User: The target is a DUF2383 domain-containing protein from Xanthomonadales.

Target sequence: MSTTSNLKDLIELLNDGEKFYDEAATKVKTAAYADLFRRMARQKQAIASDLSARLAAYGETAPQGGTMLGSLRKFYTDMRASMTKDNEAVYVGQLEQTEDRILEAFRDDLTQSEDMELRRIAERHYPDLKRTHDEMRDLKRRLAA

Starting minibinder: SLSKEKREKYEEILAELGVKYARKQGGSISEEEAKFFGREFVDATDDEEDVKFFIKLFRKALQ

This is the structural model for those sequences.
Amino acid sequence: MSTTSNLKDLIELLNDGEKFYDEAATKVKTAAYADLFRRMARQKQAIASDLSARLAAYGETAPQGGTMLGSLRKFYTDMRASMTKDNEAVYVGQLEQTEDRILEAFRDDLTQSEDMELRRIAERHYPDLKRTHDEMRDLKRRLAA
Amino acid sequence: SLSKEKREKYEEILAELGVKYARKQGGSISEEEAKFFGREFVDATDDEEDVKFFIKLFRKALQ
Repeated sequence: MSTTSNLKDLIELLNDGEKFYDEAATKVKTAAYADLFRRMARQKQAIASDLSARLAAYGETAPQGGTMLGSLRKFYTDMRASMTKDNEAVYVGQLEQTEDRILEAFRDDLTQSEDMELRRIAERHYPDLKRTHDEMRDLKRRLAA
Repeated sequence: SLSKEKREKYEEILAELGVKYARKQGGSISEEEAKFFGREFVDATDDEEDVKFFIKLFRKALQ
């Protein structure tokens, strides 16, 4: 896989996460969760922005949207949430799964990149990304009990 | 829990619905992406009646 192909895929995944968090924030009742989700959306946006700037240095155009699979996950999540009274567990569960995919791609594609600037971007964002991933995992576990 | 045969059946139905959803949204997904979606949903839902109800809602949403 080429460096630019990996970047485009990761930017699309981050765009999926941003949209998903923003939409979920409008659907949950607990204000603290909505605030968390909005913060997570801005985090994904910031990372995508840094990667898009690097992609432009390769002469490539960053994807403006997410993946169709991400859209389908949101559609599934919205419908499943409508089947239950406690929609927060459904949203947190699917958002945490999205966090897993983002963290894995971040590790695989950026931290091991031959491109030194991509490694710098990864080092700048990774501590917060790991911490917020763990926060979502812990929330998922608490709501699953 | 669902038998292996029923899981495979529902995965295939959901994959087909995922392809239709993608086309309705003006795009497409690969066969592999569609199968991944179907498997992920069935794995997350271990109750046949819930899967059948979701499929009914999904089909209605695509009309």

All structures and binding effects here are computed, not measured. In the first round, what does the binder swap I29Y+E33P do?

Expert: It is predicted to bind worse than the start. Loop residue I29 becomes aromatic, and helix 2 gains a proline, which can disturb a helical backbone. Neither design is placed reliably on the target, so contacts cannot explain the result.

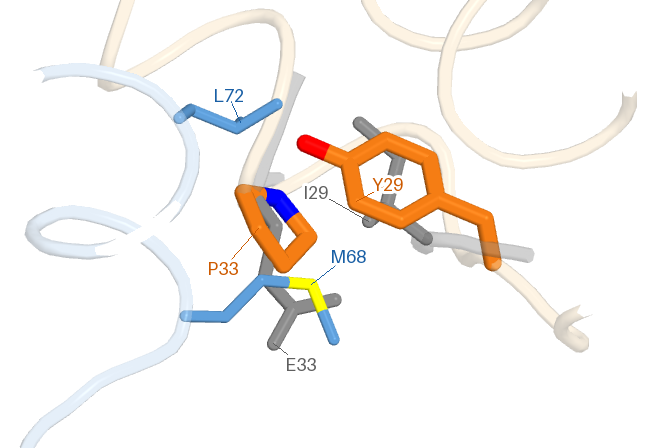
I29Y+E33P near target M68 and L72, with the old binder overlaid on the new pose; old side chains are gray, new ones orange and target residues blue. Throughout, dashed lines are the polar contacts of just the one model drawn; the text counts only contacts that most of the models share.

User: What about A22L+L57W?

Expert: This pair underperforms the start in silico. Both swaps add bulk, one in helix 1 and one in helix 3, but the binder's position is uncertain before and after, leaving the cause open.

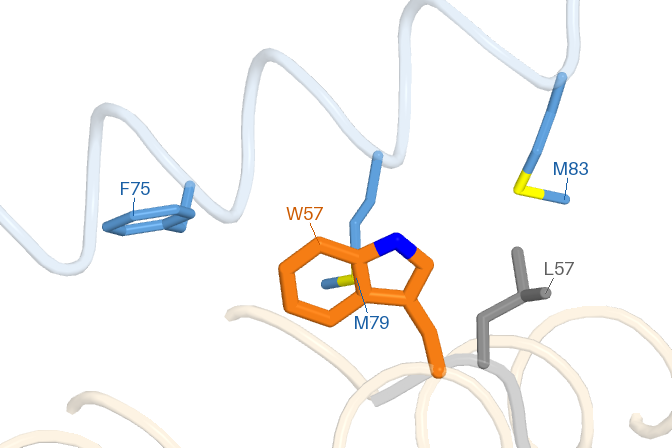
L57W beside target F75, M79 and M83.

User: How does G18Y+T45E fare?

Expert: It comes out about level with the start, which remains the best design so far. The variant does have a credible placement: Y18 in helix 1 grazes target L72 and Y76, while loop residue E45 forms a salt bridge with target R80. These contacts bring no clear predicted advantage.

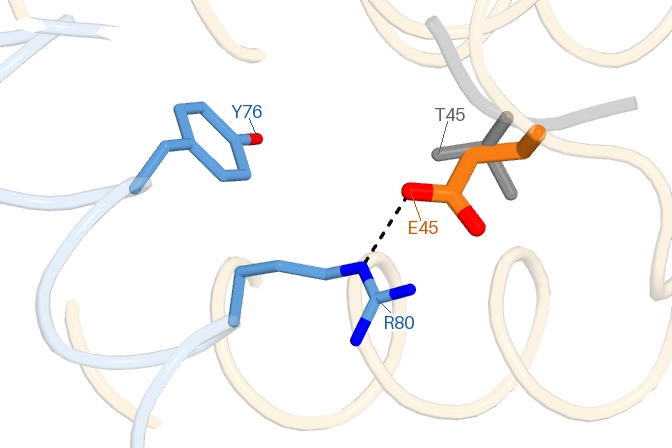
T45E with target Y76 and R80.

User: And I29Y alone?

Expert: It is inferior to the start by the score. The loop tyrosine is therefore unfavorable even without E33P, though with no dependable model of either complex, the reason is unclear.

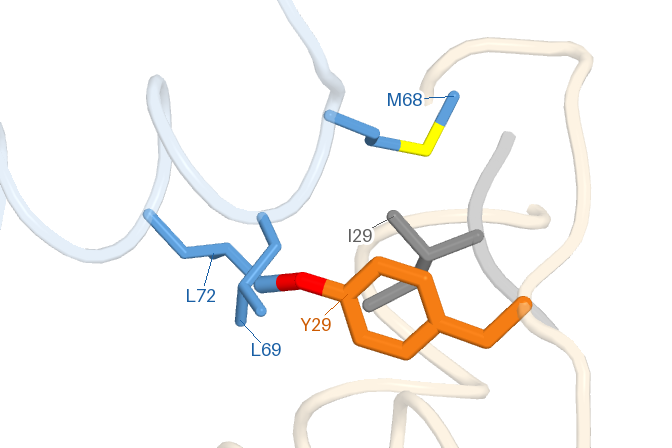
I29Y near target M68, L69 and L72.

User: What happens with F41A?

Expert: The modelled interaction gets far stronger, making this the best design so far. The previously uncertain placement becomes well defined, with A41 in helix 2 resting against target Y76. Phenylalanine is probably too large here, whereas alanine's methyl group lets the helix approach the tyrosine ring.

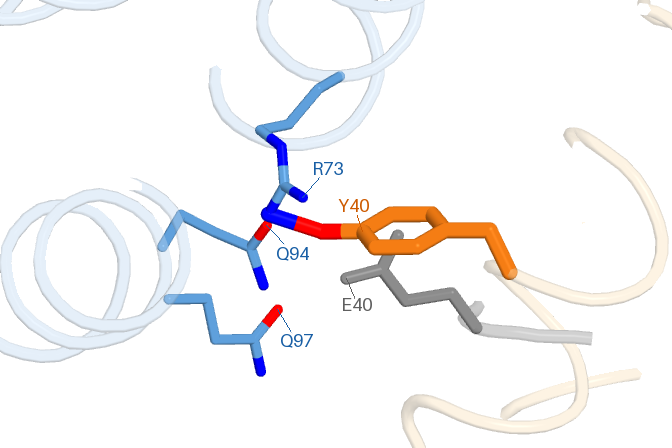
E40Y with target R73, Q94 and Q97.

User: That passes over the round just before F41A. How does E40Y+L57V compare with the start?

Expert: It comes out behind in the prediction and is not kept. Helix 2 trades an acid for an aromatic ring, and helix 3 gets a shorter hydrophobic side chain, but no trustworthy contacts explain the loss. Only F41A carries forward.

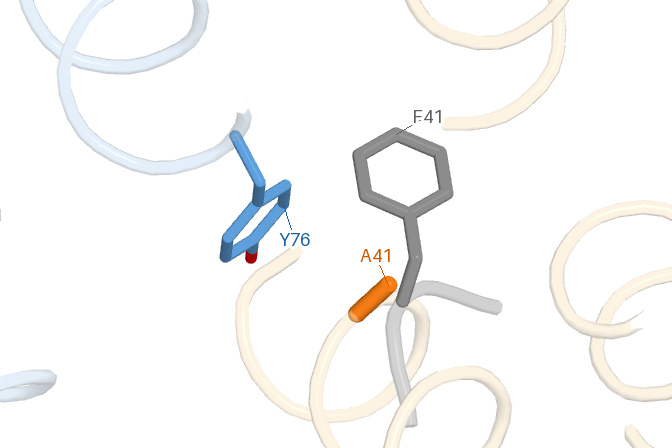
F41A beside target Y76.

User: Building on F41A, what does E40N+T45M do?

Expert: It is predicted to bind better, and both swaps carry forward. In helix 2, E40 lies against target R73 and Q97 and forms a salt bridge with R73; the shorter, neutral N40 keeps only Q97. In the loop, T45 just brushes target R80, whereas M45 packs against it, plausibly because flexible methionine suits arginine's long hydrocarbon stem.

Elsewhere, binder F36 gains contact with target L69, while binder D50 loses its salt bridge to target R80 and binder F58 leaves target M79. The gain cannot be assigned to either swap alone.

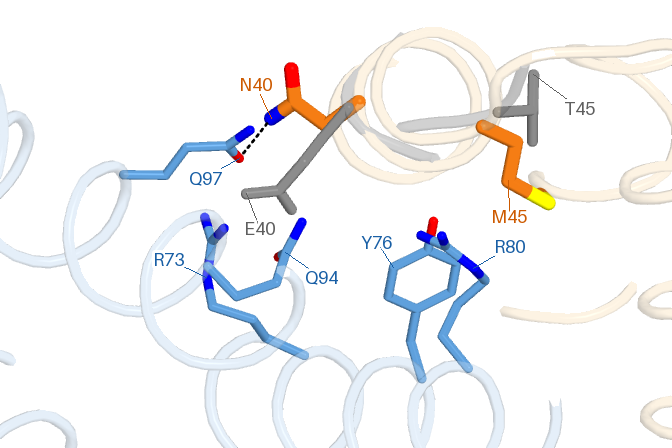
E40N+T45M among target R73, Y76, R80, Q94 and Q97.

User: What is the result of G18L+F54V?

Expert: It falls far behind the best design so far in the prediction. Beforehand, F54 in helix 3 nestles among target Y76, M79, R80 and M83, and G18 in helix 1 skims target L72. Afterward, the binder has no reliable placement. Valine may leave the ring's space unfilled, leucine may crowd the interface, or both.

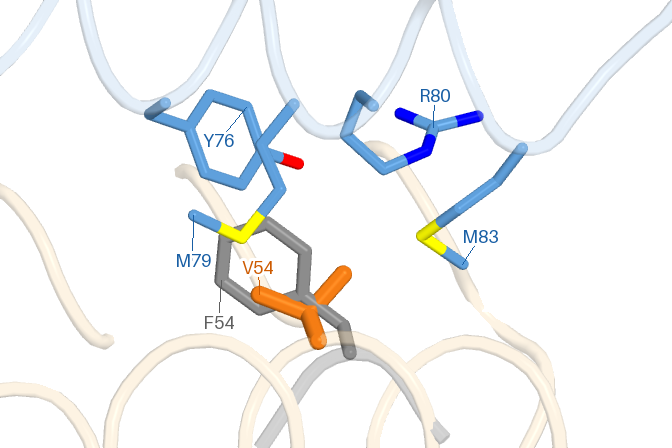
F54V with target Y76, M79, R80 and M83, the variant overlaid on the earlier design's pose.

User: How about Y21R+F58I?

Expert: Predicted binding is far worse. Y21 in helix 1 lies across target M68, S71, L72 and F75 and hydrogen-bonds to the S71 backbone, while F58 in helix 3 also meets F75. With both rings replaced, the model finds no convincing arrangement. A charged arginine and a smaller isoleucine probably cover this largely hydrophobic patch poorly.

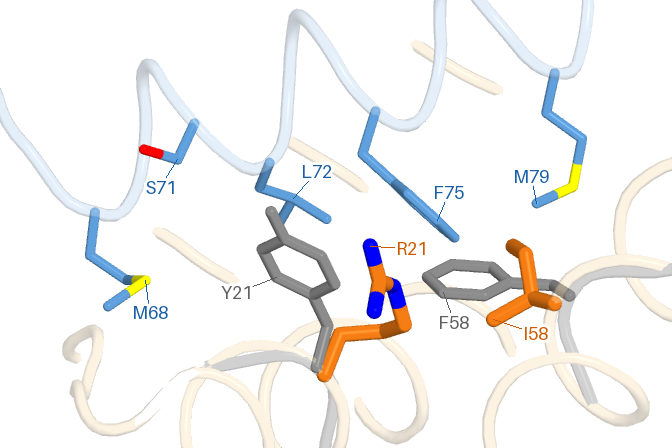
Y21R+F58I overlaid on the earlier design's pose, with target M68, S71, L72, F75 and M79.

User: What comes of N40T+F53K?

Expert: It outperforms the best design so far in silico and takes its place. T40 keeps the contact N40 makes with target Q97 and adds a hydrogen bond to target R73. In helix 3, F53 rests on target M83, which K53 only grazes. Binder F58 regains target M79, and binder F36 loses target L69.

Threonine's hydroxyl may suit this polar spot, and the ring at 53 seems dispensable, but the two effects are not separated.

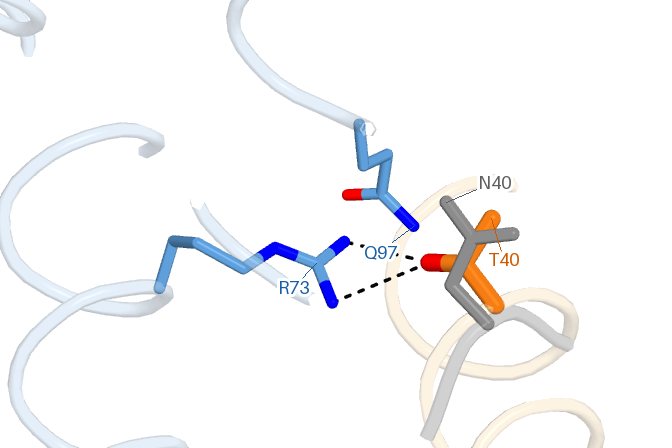
N40T with target R73 and Q97.

User: And A22I+G27I?

Expert: The modelled interaction gets much weaker. A22 in helix 1 sits against target M68, which loop residue G27 lightly touches; the variant cannot be positioned with confidence. The branched isoleucines may crowd M68, or the loop may need glycine's backbone freedom.

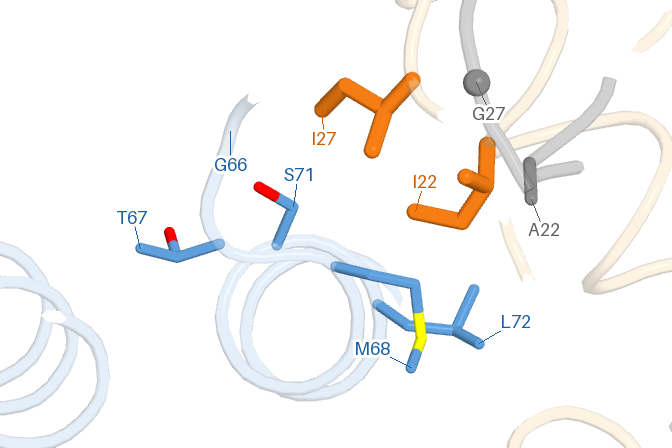
A22I+G27I near target G66, T67, M68, S71 and L72.

User: Where does G27N+T40I land?

Expert: It is far inferior by the score. N27 makes fuller contact with target M68 than glycine does, while I40 retains target Q97 but has no hydroxyl to bond with target R73. Two other hydrogen bonds disappear, from binder Y21 to the target S71 backbone and from the binder A44 backbone to target R80.

New salt bridges from binder D46 and D50 to R80 do not compensate. Such scattered changes suggest a shift in how the binder sits, which either swap could cause.

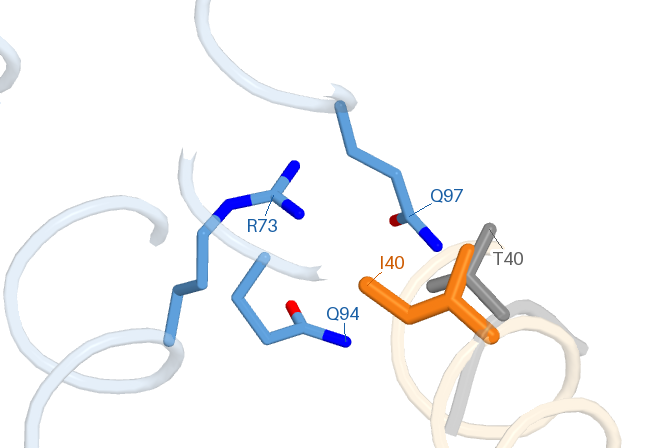
T40I with target R73, Q94 and Q97.

User: What does S28W+M45E give?

Expert: This variant is predicted to bind worse. Loop residue 28 hardly reaches target M68 as either serine or tryptophan. E45 keeps methionine's packing against target R80 and adds a salt bridge to it, plus a hydrogen bond to target Y76. Binder Y21 gains a hydrogen bond to target S71, and binder D50 pairs with R80, but the binder A44 backbone loses its bond to that arginine.

The contacts do not readily explain the decline. Stripping water from glutamate may cost more than its new bonds repay, or tryptophan may suit the loop poorly.

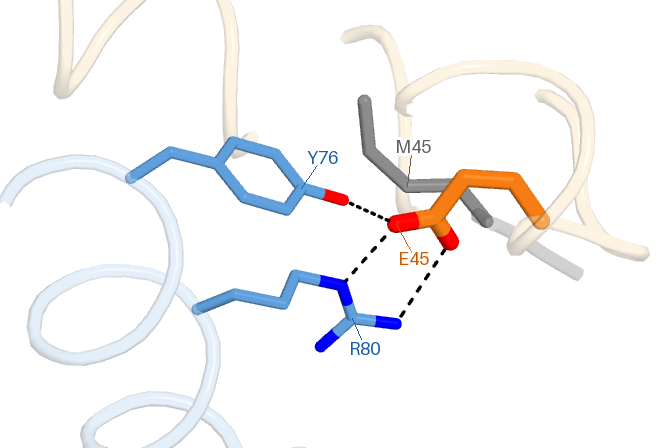
M45E beside target Y76 and R80.

User: How does A44G+M45L compare?

Expert: It underperforms in silico. The contacts look unchanged: residue 44 in helix 2 still bonds to target R80 through its backbone, and L45 lies against R80 as M45 does. Glycine may loosen the helix, or branched leucine may fit less well than methionine.

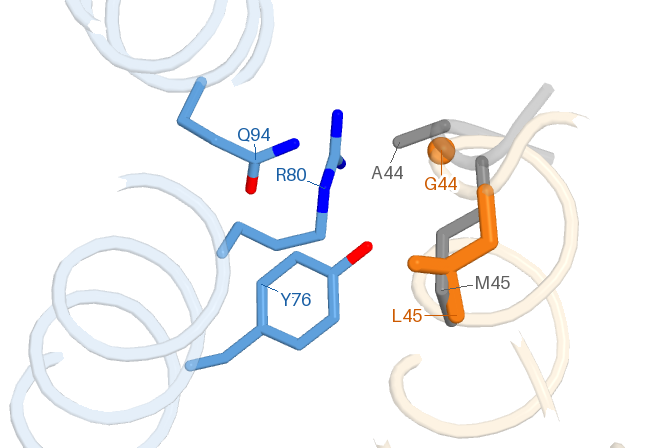
A44G+M45L with target Y76, R80 and Q94.

User: What about F36H?

Expert: The modelled interaction weakens. F36 in helix 2 leans on target R101, whereas H36 makes only glancing contact with target R73 and R101. This single swap suggests that the larger, less polar ring is better at covering the arginine side chain.

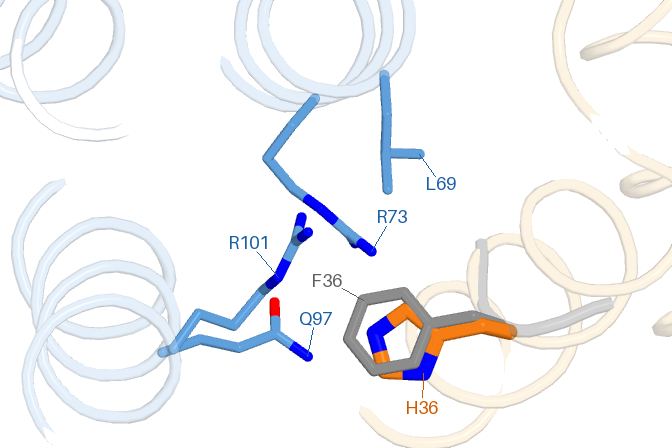
F36H among target L69, R73, Q97 and R101.

User: And T40E+A44G?

Expert: It comes out behind in the prediction. E40 exchanges threonine's hydrogen bond to target R73 and packing against target Q97 for salt bridges with target R73 and R101. G44 keeps the backbone bond to target R80. Binder A61 picks up target F75, but binder F36 loses R101.

Glutamate may draw R101 away from that ring. However, A44G also appears in another losing pair and could be responsible itself.

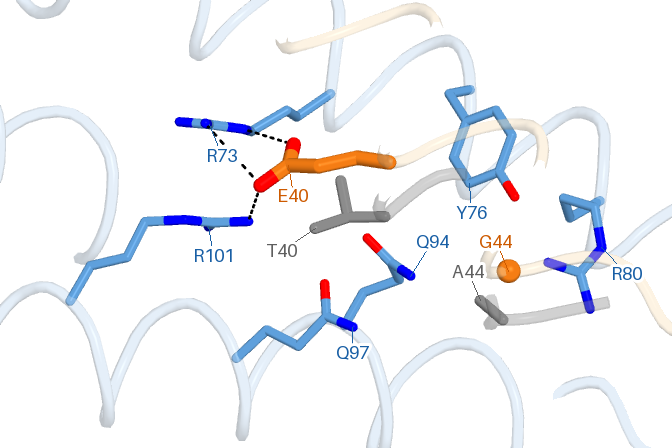
T40E+A44G with target R73, Y76, R80, Q94, Q97 and R101.

User: What happens with G18W+F37K?

Expert: It is predicted to bind far worse. F37 in helix 2 fits against target L72, R73 and Y76, and G18 just reaches L72; after the swaps, no dependable complex emerges. Lysine removes an aromatic surface and would put positive charge near R73, while tryptophan may be too bulky. Since tyrosine at 18 appears in a level result on the starting design, bulk there is not a certain culprit.

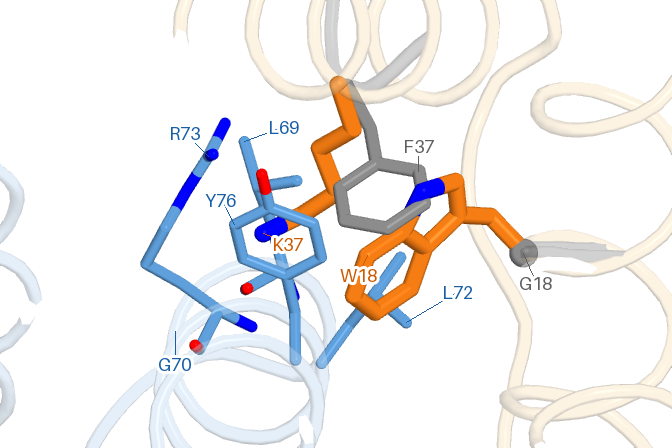
G18W+F37K overlaid on the earlier design's pose, with target L69, G70, L72, R73 and Y76.

User: Which design is best overall, and what does this target want from a binder?

Expert: The best carries E40T+F41A+T45M+F53K relative to the start. It is predicted to bind far better, with a confidently modelled interface.

Final sequence: SLSKEKREKYEEILAELGVKYARKQGGSISEEEAKFFGRTAVDAMDDEEDVKKFIKLFRKALQ

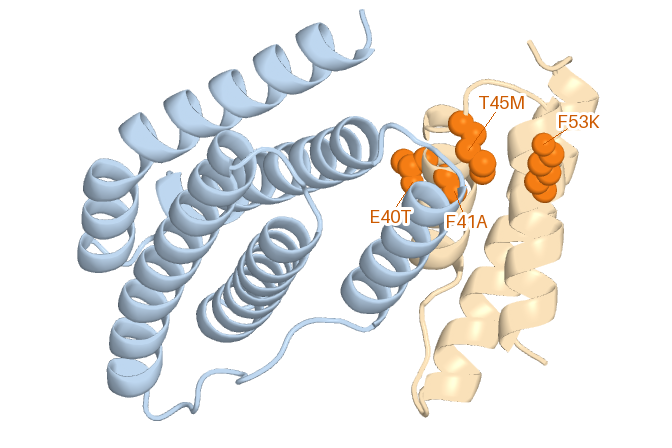
The final complex, with the target pale blue, the binder pale orange and side chains that differ from the start as orange spheres.

The predictions favor aromatic side chains spread over the target's helical face. Binder Y21 covers target M68, S71, L72 and F75; binder F37 meets target L72, R73 and Y76; and binder F54 spans target Y76, M79, R80 and M83. Binder L57 and F58 extend that cover over target F75, M79 and M83, while binder F36 rests on target R101. Binder A22, Q25 and I29 surround target M68, and binder E33 meets target L69.

The clearest preference is for a small residue at binder position 41, where alanine packs against target Y76 and hydrogen-bonds to it through the backbone. Paired swaps give more tentative support to a compact, polar threonine at 40, facing target R73 and Q97, and to alanine at 44 and methionine at 45, both engaging target R80.

The predictions argue against bulk at binder position 41 and histidine at 36. With less certainty about individual swaps, they also disfavor removing the rings at 21, 37, 54 and 58, enlarging A22 or G27, and placing glycine at 44. Extra salt bridges are no guarantee of better predicted binding; close fit appears to matter more.